# Nanobody substitutions against a ParE-like toxin

The target is a bacterial ParE-like toxin domain-containing protein.

Target sequence: MKIRRSASFFKDYKNLPAQIQIRADKQLLSLVENPKHPSLRIKKLRGTDIFEIRVTQGYRLTFKIEKEFLILRRIGTHDLLKQEGRR

Starting nanobody, numbered sequentially along the chain: EVQLVESGGGVVQPGGSLRLSCAASGFTFSSYSFSWVRQAPGKGPEWVSSISRDGSATLYADSVKGRFTISRDNSKNTLYLQMNSLRPEDTALYYCARDRIGDEPESELVSSQGTLVTVSS

This is the structural model for those sequences.
Amino acid sequence: MKIRRSASFFKDYKNLPAQIQIRADKQLLSLVENPKHPSLRIKKLRGTDIFEIRVTQGYRLTFKIEKEFLILRRIGTHDLLKQEGRR
Amino acid sequence: EVQLVESGGGVVQPGGSLRLSCAASGFTFSSYSFSWVRQAPGKGPEWVSSISRDGSATLYADSVKGRFTISRDNSKNTLYLQMNSLRPEDTALYYCARDRIGDEPESELVSSQGTLVTVSS
Repeated sequence: MKIRRSASFFKDYKNLPAQIQIRADKQLLSLVENPKHPSLRIKKLRGTDIFEIRVTQGYRLTFKIEKEFLILRRIGTHDLLKQEGRR
Repeated sequence: EVQLVESGGGVVQPGGSLRLSCAASGFTFSSYSFSWVRQAPGKGPEWVSSISRDGSATLYADSVKGRFTISRDNSKNTLYLQMNSLRPEDTALYYCARDRIGDEPESELVSSQGTLVTVSS
């Protein structure tokens, strides 16, 4: 499974503290190698094809799956990402 | 062409130390964060440690905090893991992995084949 990141994701990611960045990197490694790991807390956002995983208690990451790619959409605080998929 | 090659494994007594190295080639090393992962016989992969692109941020699994130190030298394209106060439960195949969020918009997992660390009396 390959990863593709959107421009929005990259901008979100670059603005994060380095500690949050490497936690996101670790979670993405886990998503591919052990998608059942309980720390991921993967869920599908209701009414969408968008998935969410936990990065930290306060940070989440959203993605969708298209063919052979994980398309990384946004990363940020849990409250900011509540708007993901409301379209 | 993209390669990660690790070295420094071996047999050591409990309480001993080893330093693992992971040499990178075929890509811009400084554009990526890296992880060390280990796999004990008959078990699944266990994440050990991660380090940011410039080395300013590190993470450790609880089982290794205070004993292991991850570092990198971007001028030498090399990742390191200093392992101190080794215990029998640290026995595993250790490998390094390049993270998937670099400067390129698409990436795939790149990891080394692994080096065996055996901790026994």

All structures and binding outcomes here are computed predictions, not experimental measurements.

## The binder's long loop

How does P105Q+E108Q alter the interaction with the target?

Prediction: It is essentially unaltered, so the starting nanobody remains the working design. Binder position 105 keeps its backbone hydrogen bond with target R5, which needs no particular side chain, and Q108 rests against target K2 as the glutamate does.

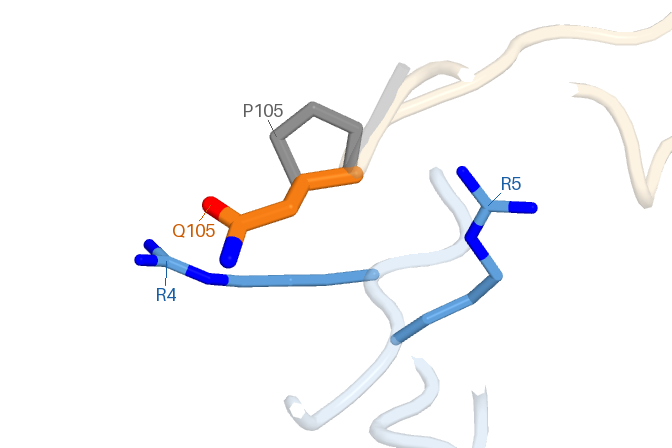
P105Q beside target R4 and R5, with the old side chain gray, the new one orange and target residues blue. In every panel, a dashed line is a polar contact in that particular model; a bond that most other predictions lack is treated as absent in the text.

Would I101D make a stronger or weaker binder?

Prediction: Much weaker. Binder I101 nestles among target F9, Y13, L28 and L72, whereas the aspartate variant cannot be placed reliably. Burying a charge in this hydrophobic patch is probably too costly.

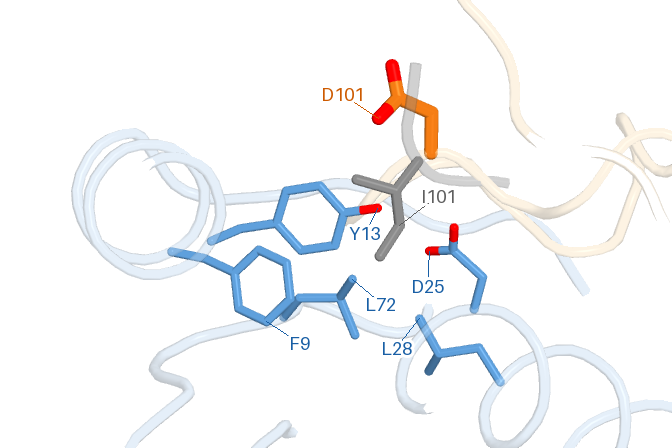
I101D overlaid on the earlier design's pose, with target F9, Y13, D25, L28 and L72.

Suppose S107I is introduced. What happens to binding?

Prediction: Probably little change. Isoleucine keeps the backbone pairing with target I3 and adds contact with target I3 and R5. Other contacts come and go, with no evident net benefit, and serine stays.

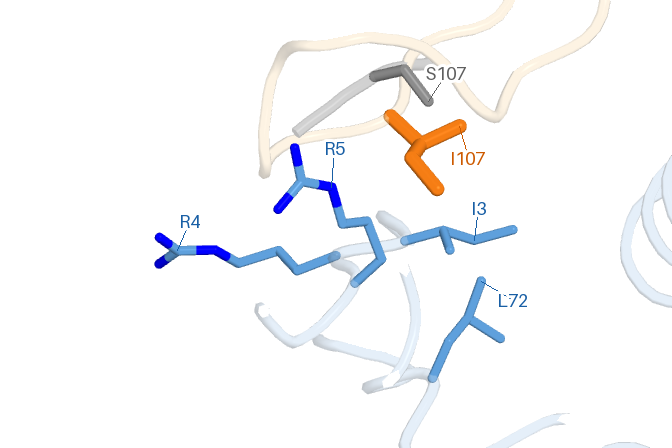
S107I near target I3, R4, R5 and L72.

How would binding shift if the binder took on D103E?

Prediction: It would probably strengthen, and this variant becomes the working design. Either residue makes a backbone hydrogen bond to target R5. Binder A57 now reaches target I22 and binder I101 reaches target F10, so the benefit may be indirect.

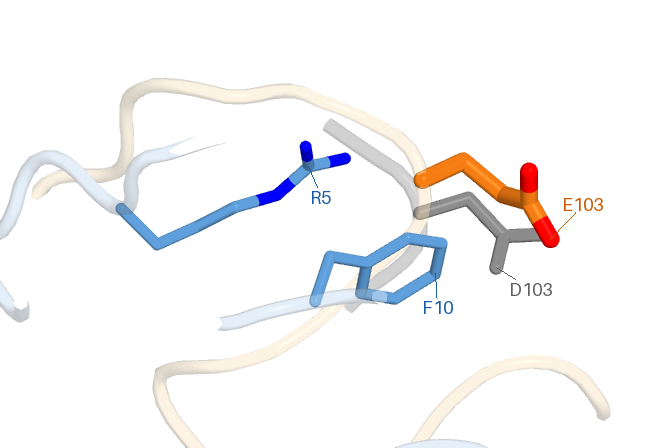
D103E beside target R5 and F10.

## The body of the nanobody

What does S52T do to the interaction?

Prediction: It is diminished. Binder S52 only grazes target A18 and I22, while threonine presses against I22. Binder A57 and T58 lose their hold on target Q19, suggesting that the added methyl group displaces the neighboring segment.

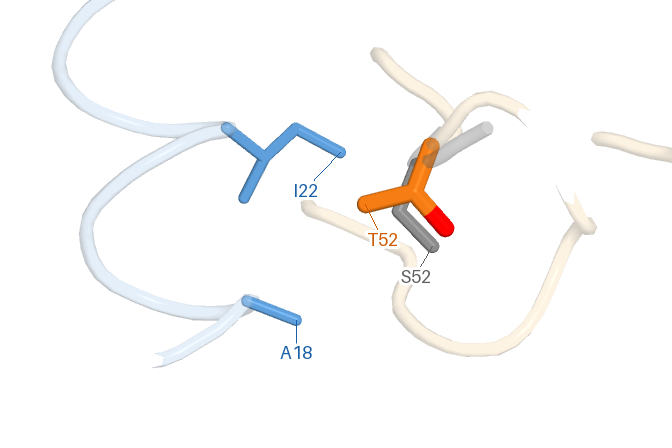
S52T near target A18 and I22.

Is the binder stronger or weaker with F34M?

Prediction: Neither, and the working design is unchanged. Neither side chain makes lasting contact with the target.

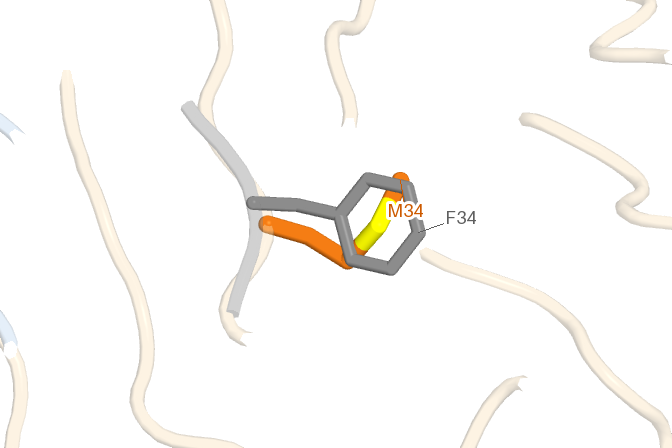
F34M, with no target residue close enough to draw.

## Along the long loop

Suppose the binder receives G102S+E108K. What happens to binding?

Prediction: It likely improves, and both substitutions are kept. Binder S102 retains the backbone hydrogen bond to target R5, while K108 gives up the glutamate's salt bridge with target K2. Binder S107 gains a hydrogen bond to the backbone of target I3, which may help, but neither substitution can be credited alone.

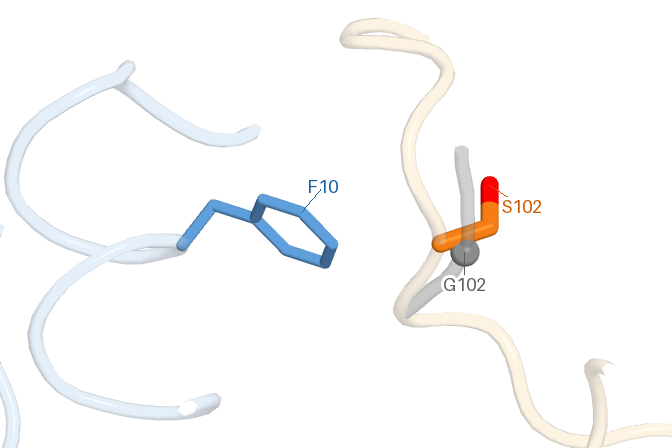
G102S beside target F10.

How would binding shift with S52T+R100K?

Prediction: It would likely weaken sharply. Lysine keeps arginine's contact with target I3 and adds target V32, and threonine again meets target I22. Hydrogen bonds from binder T58 to target Q19 and from binder S107 to target I3 are lost. S52T is unfavorable alone, so it probably explains part of the drop.

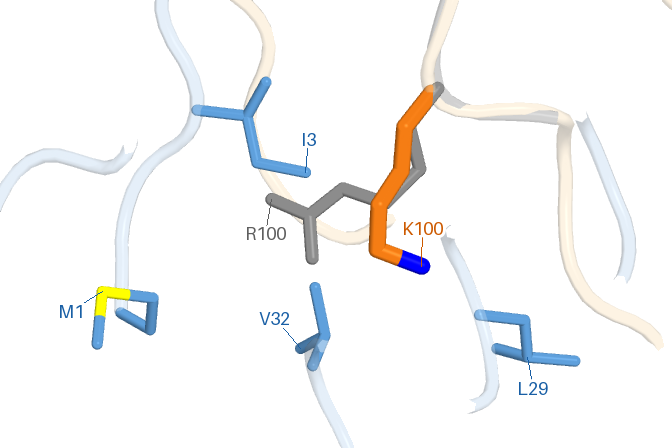
R100K among target M1, I3, L29 and V32.

How does F34M+R100L alter the interaction?

Prediction: It is enhanced, and both substitutions join the working design. Where arginine touches only target I3, leucine fits against target I3, L28 and V32. Binder M34 still has no lasting target contact and is neutral alone in an earlier variant, so leucine's match to this nonpolar surface is the likelier cause.

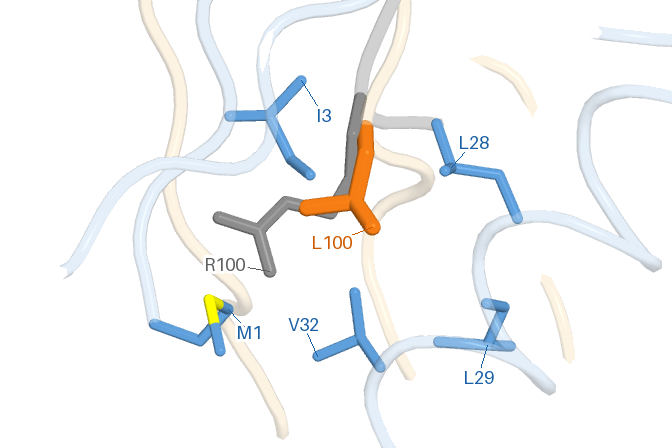
R100L among target M1, I3, L28, L29 and V32.

Would D99R give a stronger or weaker binder?

Prediction: Stronger, and it is carried forward. Binder D99 holds a negative charge close to target D25. Arginine lies against target D25 and Y13 and hydrogen-bonds to the tyrosine, plausibly turning repulsion into attraction. Binder V37 also gains contact with target L29, and binder P45 a backbone hydrogen bond to target N34.

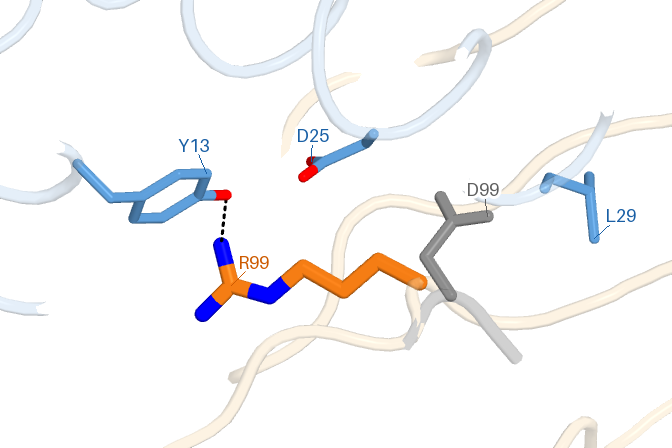
D99R near target Y13, D25 and L29.

## Across the target's helices and strands

Suppose A57S is introduced. What happens to binding?

Prediction: Probably very little, and alanine stays. It merely brushes target Q19 and I22, and serine brushes only I22, so little seems to depend on either.

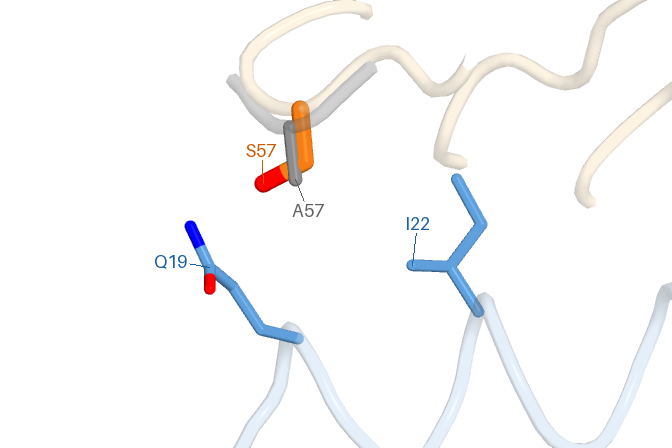
A57S beside target Q19 and I22.

How would binding shift if the binder took on L59T+S107R?

Prediction: It would likely weaken greatly. Binder L59 spans target I22 and R23, but the shorter threonine reaches only I22. Binder R107 keeps the backbone pairing with target I3, while binder E106 fits less closely against target R4. Either substitution could be responsible.

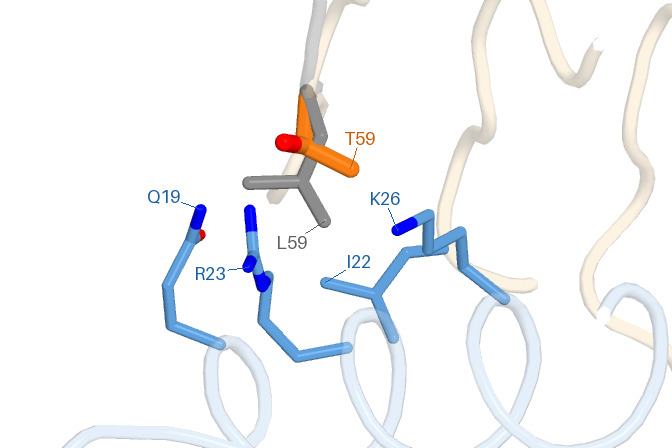
L59T near target Q19, I22, R23 and K26.

What does R99I+E106Q do to the interaction?

Prediction: It is greatly diminished. Isoleucine touches target D25 and L29 but loses the hydrogen bond to target Y13. Glutamine trades the salt bridge with target R4 for a hydrogen bond and leaves target F69. Each removes a charge that complements the target, so both may contribute.

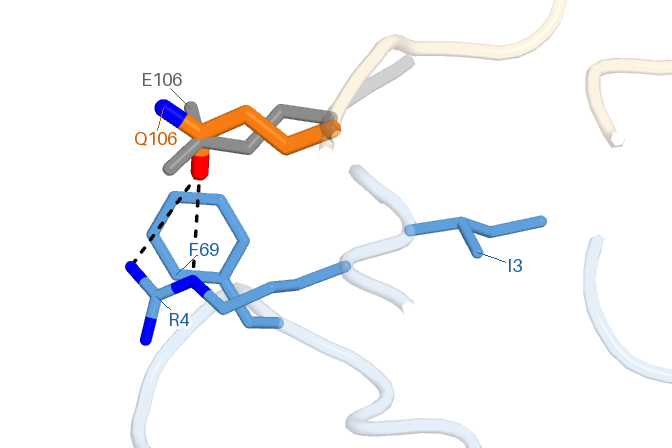
E106Q beside target I3, R4 and F69.

Is the binder stronger or weaker with S33T?

Prediction: Much weaker. Both residues hydrogen-bond to target D25, and threonine also presses against it. The contacts do not explain so large a loss, though crowding by the extra methyl group is possible.

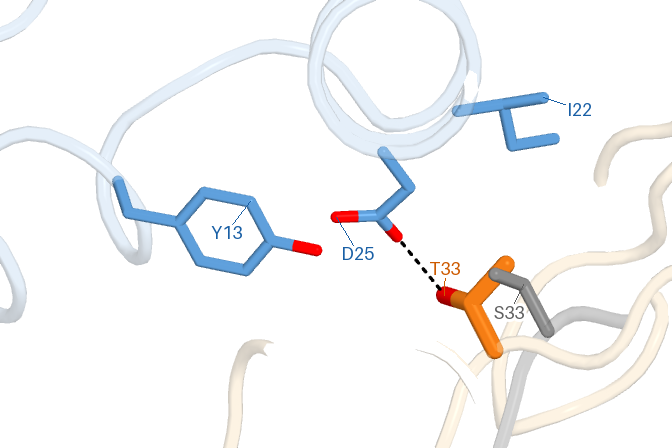
S33T near target Y13, I22 and D25.

Suppose the binder receives L59Q. What happens to binding?

Prediction: Probably little change, so leucine stays. Glutamine preserves contact with target I22 and R23 and adds hydrogen bonds to target Q19. Losses between binder V37 and P45 and target L29, E33 and N34 may offset that gain.

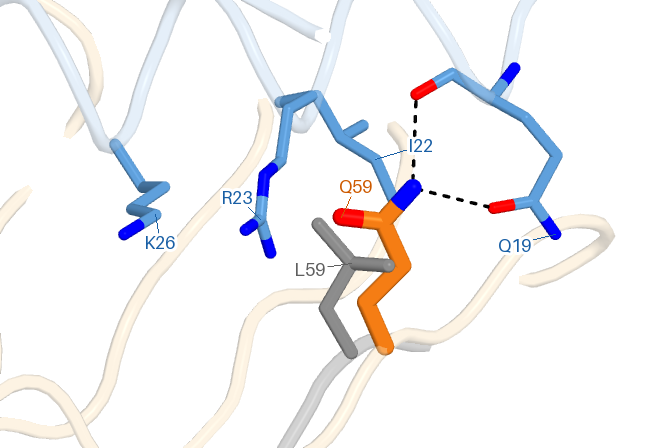
L59Q near target Q19, I22, R23 and K26.

How would binding shift with R99D+S107A?

Prediction: It would likely weaken. Alanine maintains the backbone pairing with target I3, but aspartate loses target Y13 and again sets like charges together at target D25. Since this reverses a substitution that is favorable alone, R99D is the likelier cause.

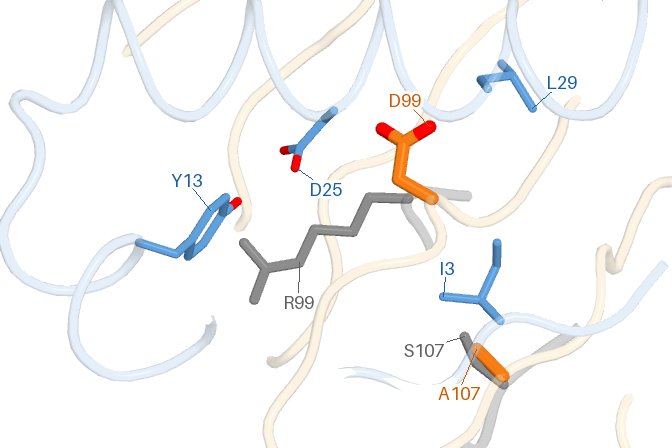
R99D+S107A with target I3, Y13, D25 and L29.

How does L59H alter the interaction?

Prediction: It is greatly diminished. Histidine keeps target I22 but loses target R23, and binder P45 loses its hydrogen bond to target N34. Leucine and glutamine both reach R23, unlike histidine and threonine, which suggests that this contact matters.

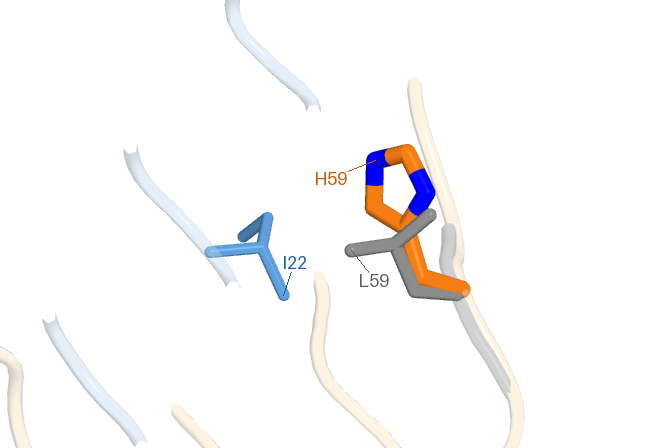
L59H beside target I22, with the old binder overlaid on the new pose.

Would E103S make a stronger or weaker binder?

Prediction: Neither, and glutamate stays. Serine keeps the backbone hydrogen bond to target R5 and drops a contact with target F10 at no apparent cost. The earlier gain from D103E may therefore owe more to removing aspartate than to adding glutamate.

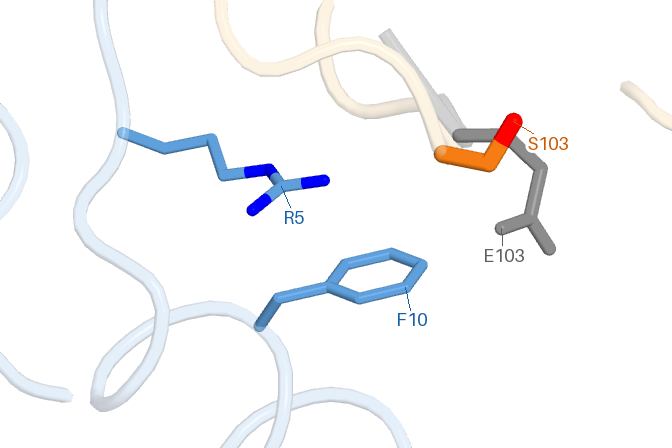
E103S beside target R5 and F10.

## The whole interface

The best design carries F34M+D99R+R100L+G102S+D103E+E108K. It is predicted to bind far better than the starting nanobody, with a confidently modelled interface.

Final sequence: EVQLVESGGGVVQPGGSLRLSCAASGFTFSSYSMSWVRQAPGKGPEWVSSISRDGSATLYADSVKGRFTISRDNSKNTLYLQMNSLRPEDTALYYCARRLISEEPESKLVSSQGTLVTVSS

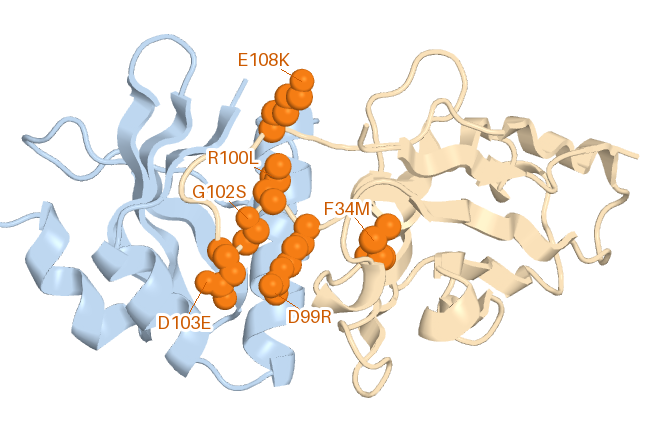
The final complex, with the target pale blue, the binder pale orange and side chains that differ from the start as orange spheres.

The predictions favor a long binder loop that combines hydrophobic anchors with complementary charges. Binder L100 covers target I3, L28 and V32, and binder I101 sits among target F9, F10, Y13 and L28. Binder R99 suits target D25 and Y13, while binder E106 pairs with target R4.

Binder positions 102, 103, 105 and 107 hold the target strand at I3 and R5 through backbone hydrogen bonds and appear to allow some variety of side chain. Facing the target helix, the predictions favor a small serine at binder position 33 for target D25, and leucine or glutamine at binder position 59 to span target I22 and R23.

In the binder, the predictions argue against aspartate at 99, 101 or 103, threonine at 33 or 52, and histidine at 59. They also disfavor S52T+R100K, L59T+S107R and R99I+E106Q as pairs.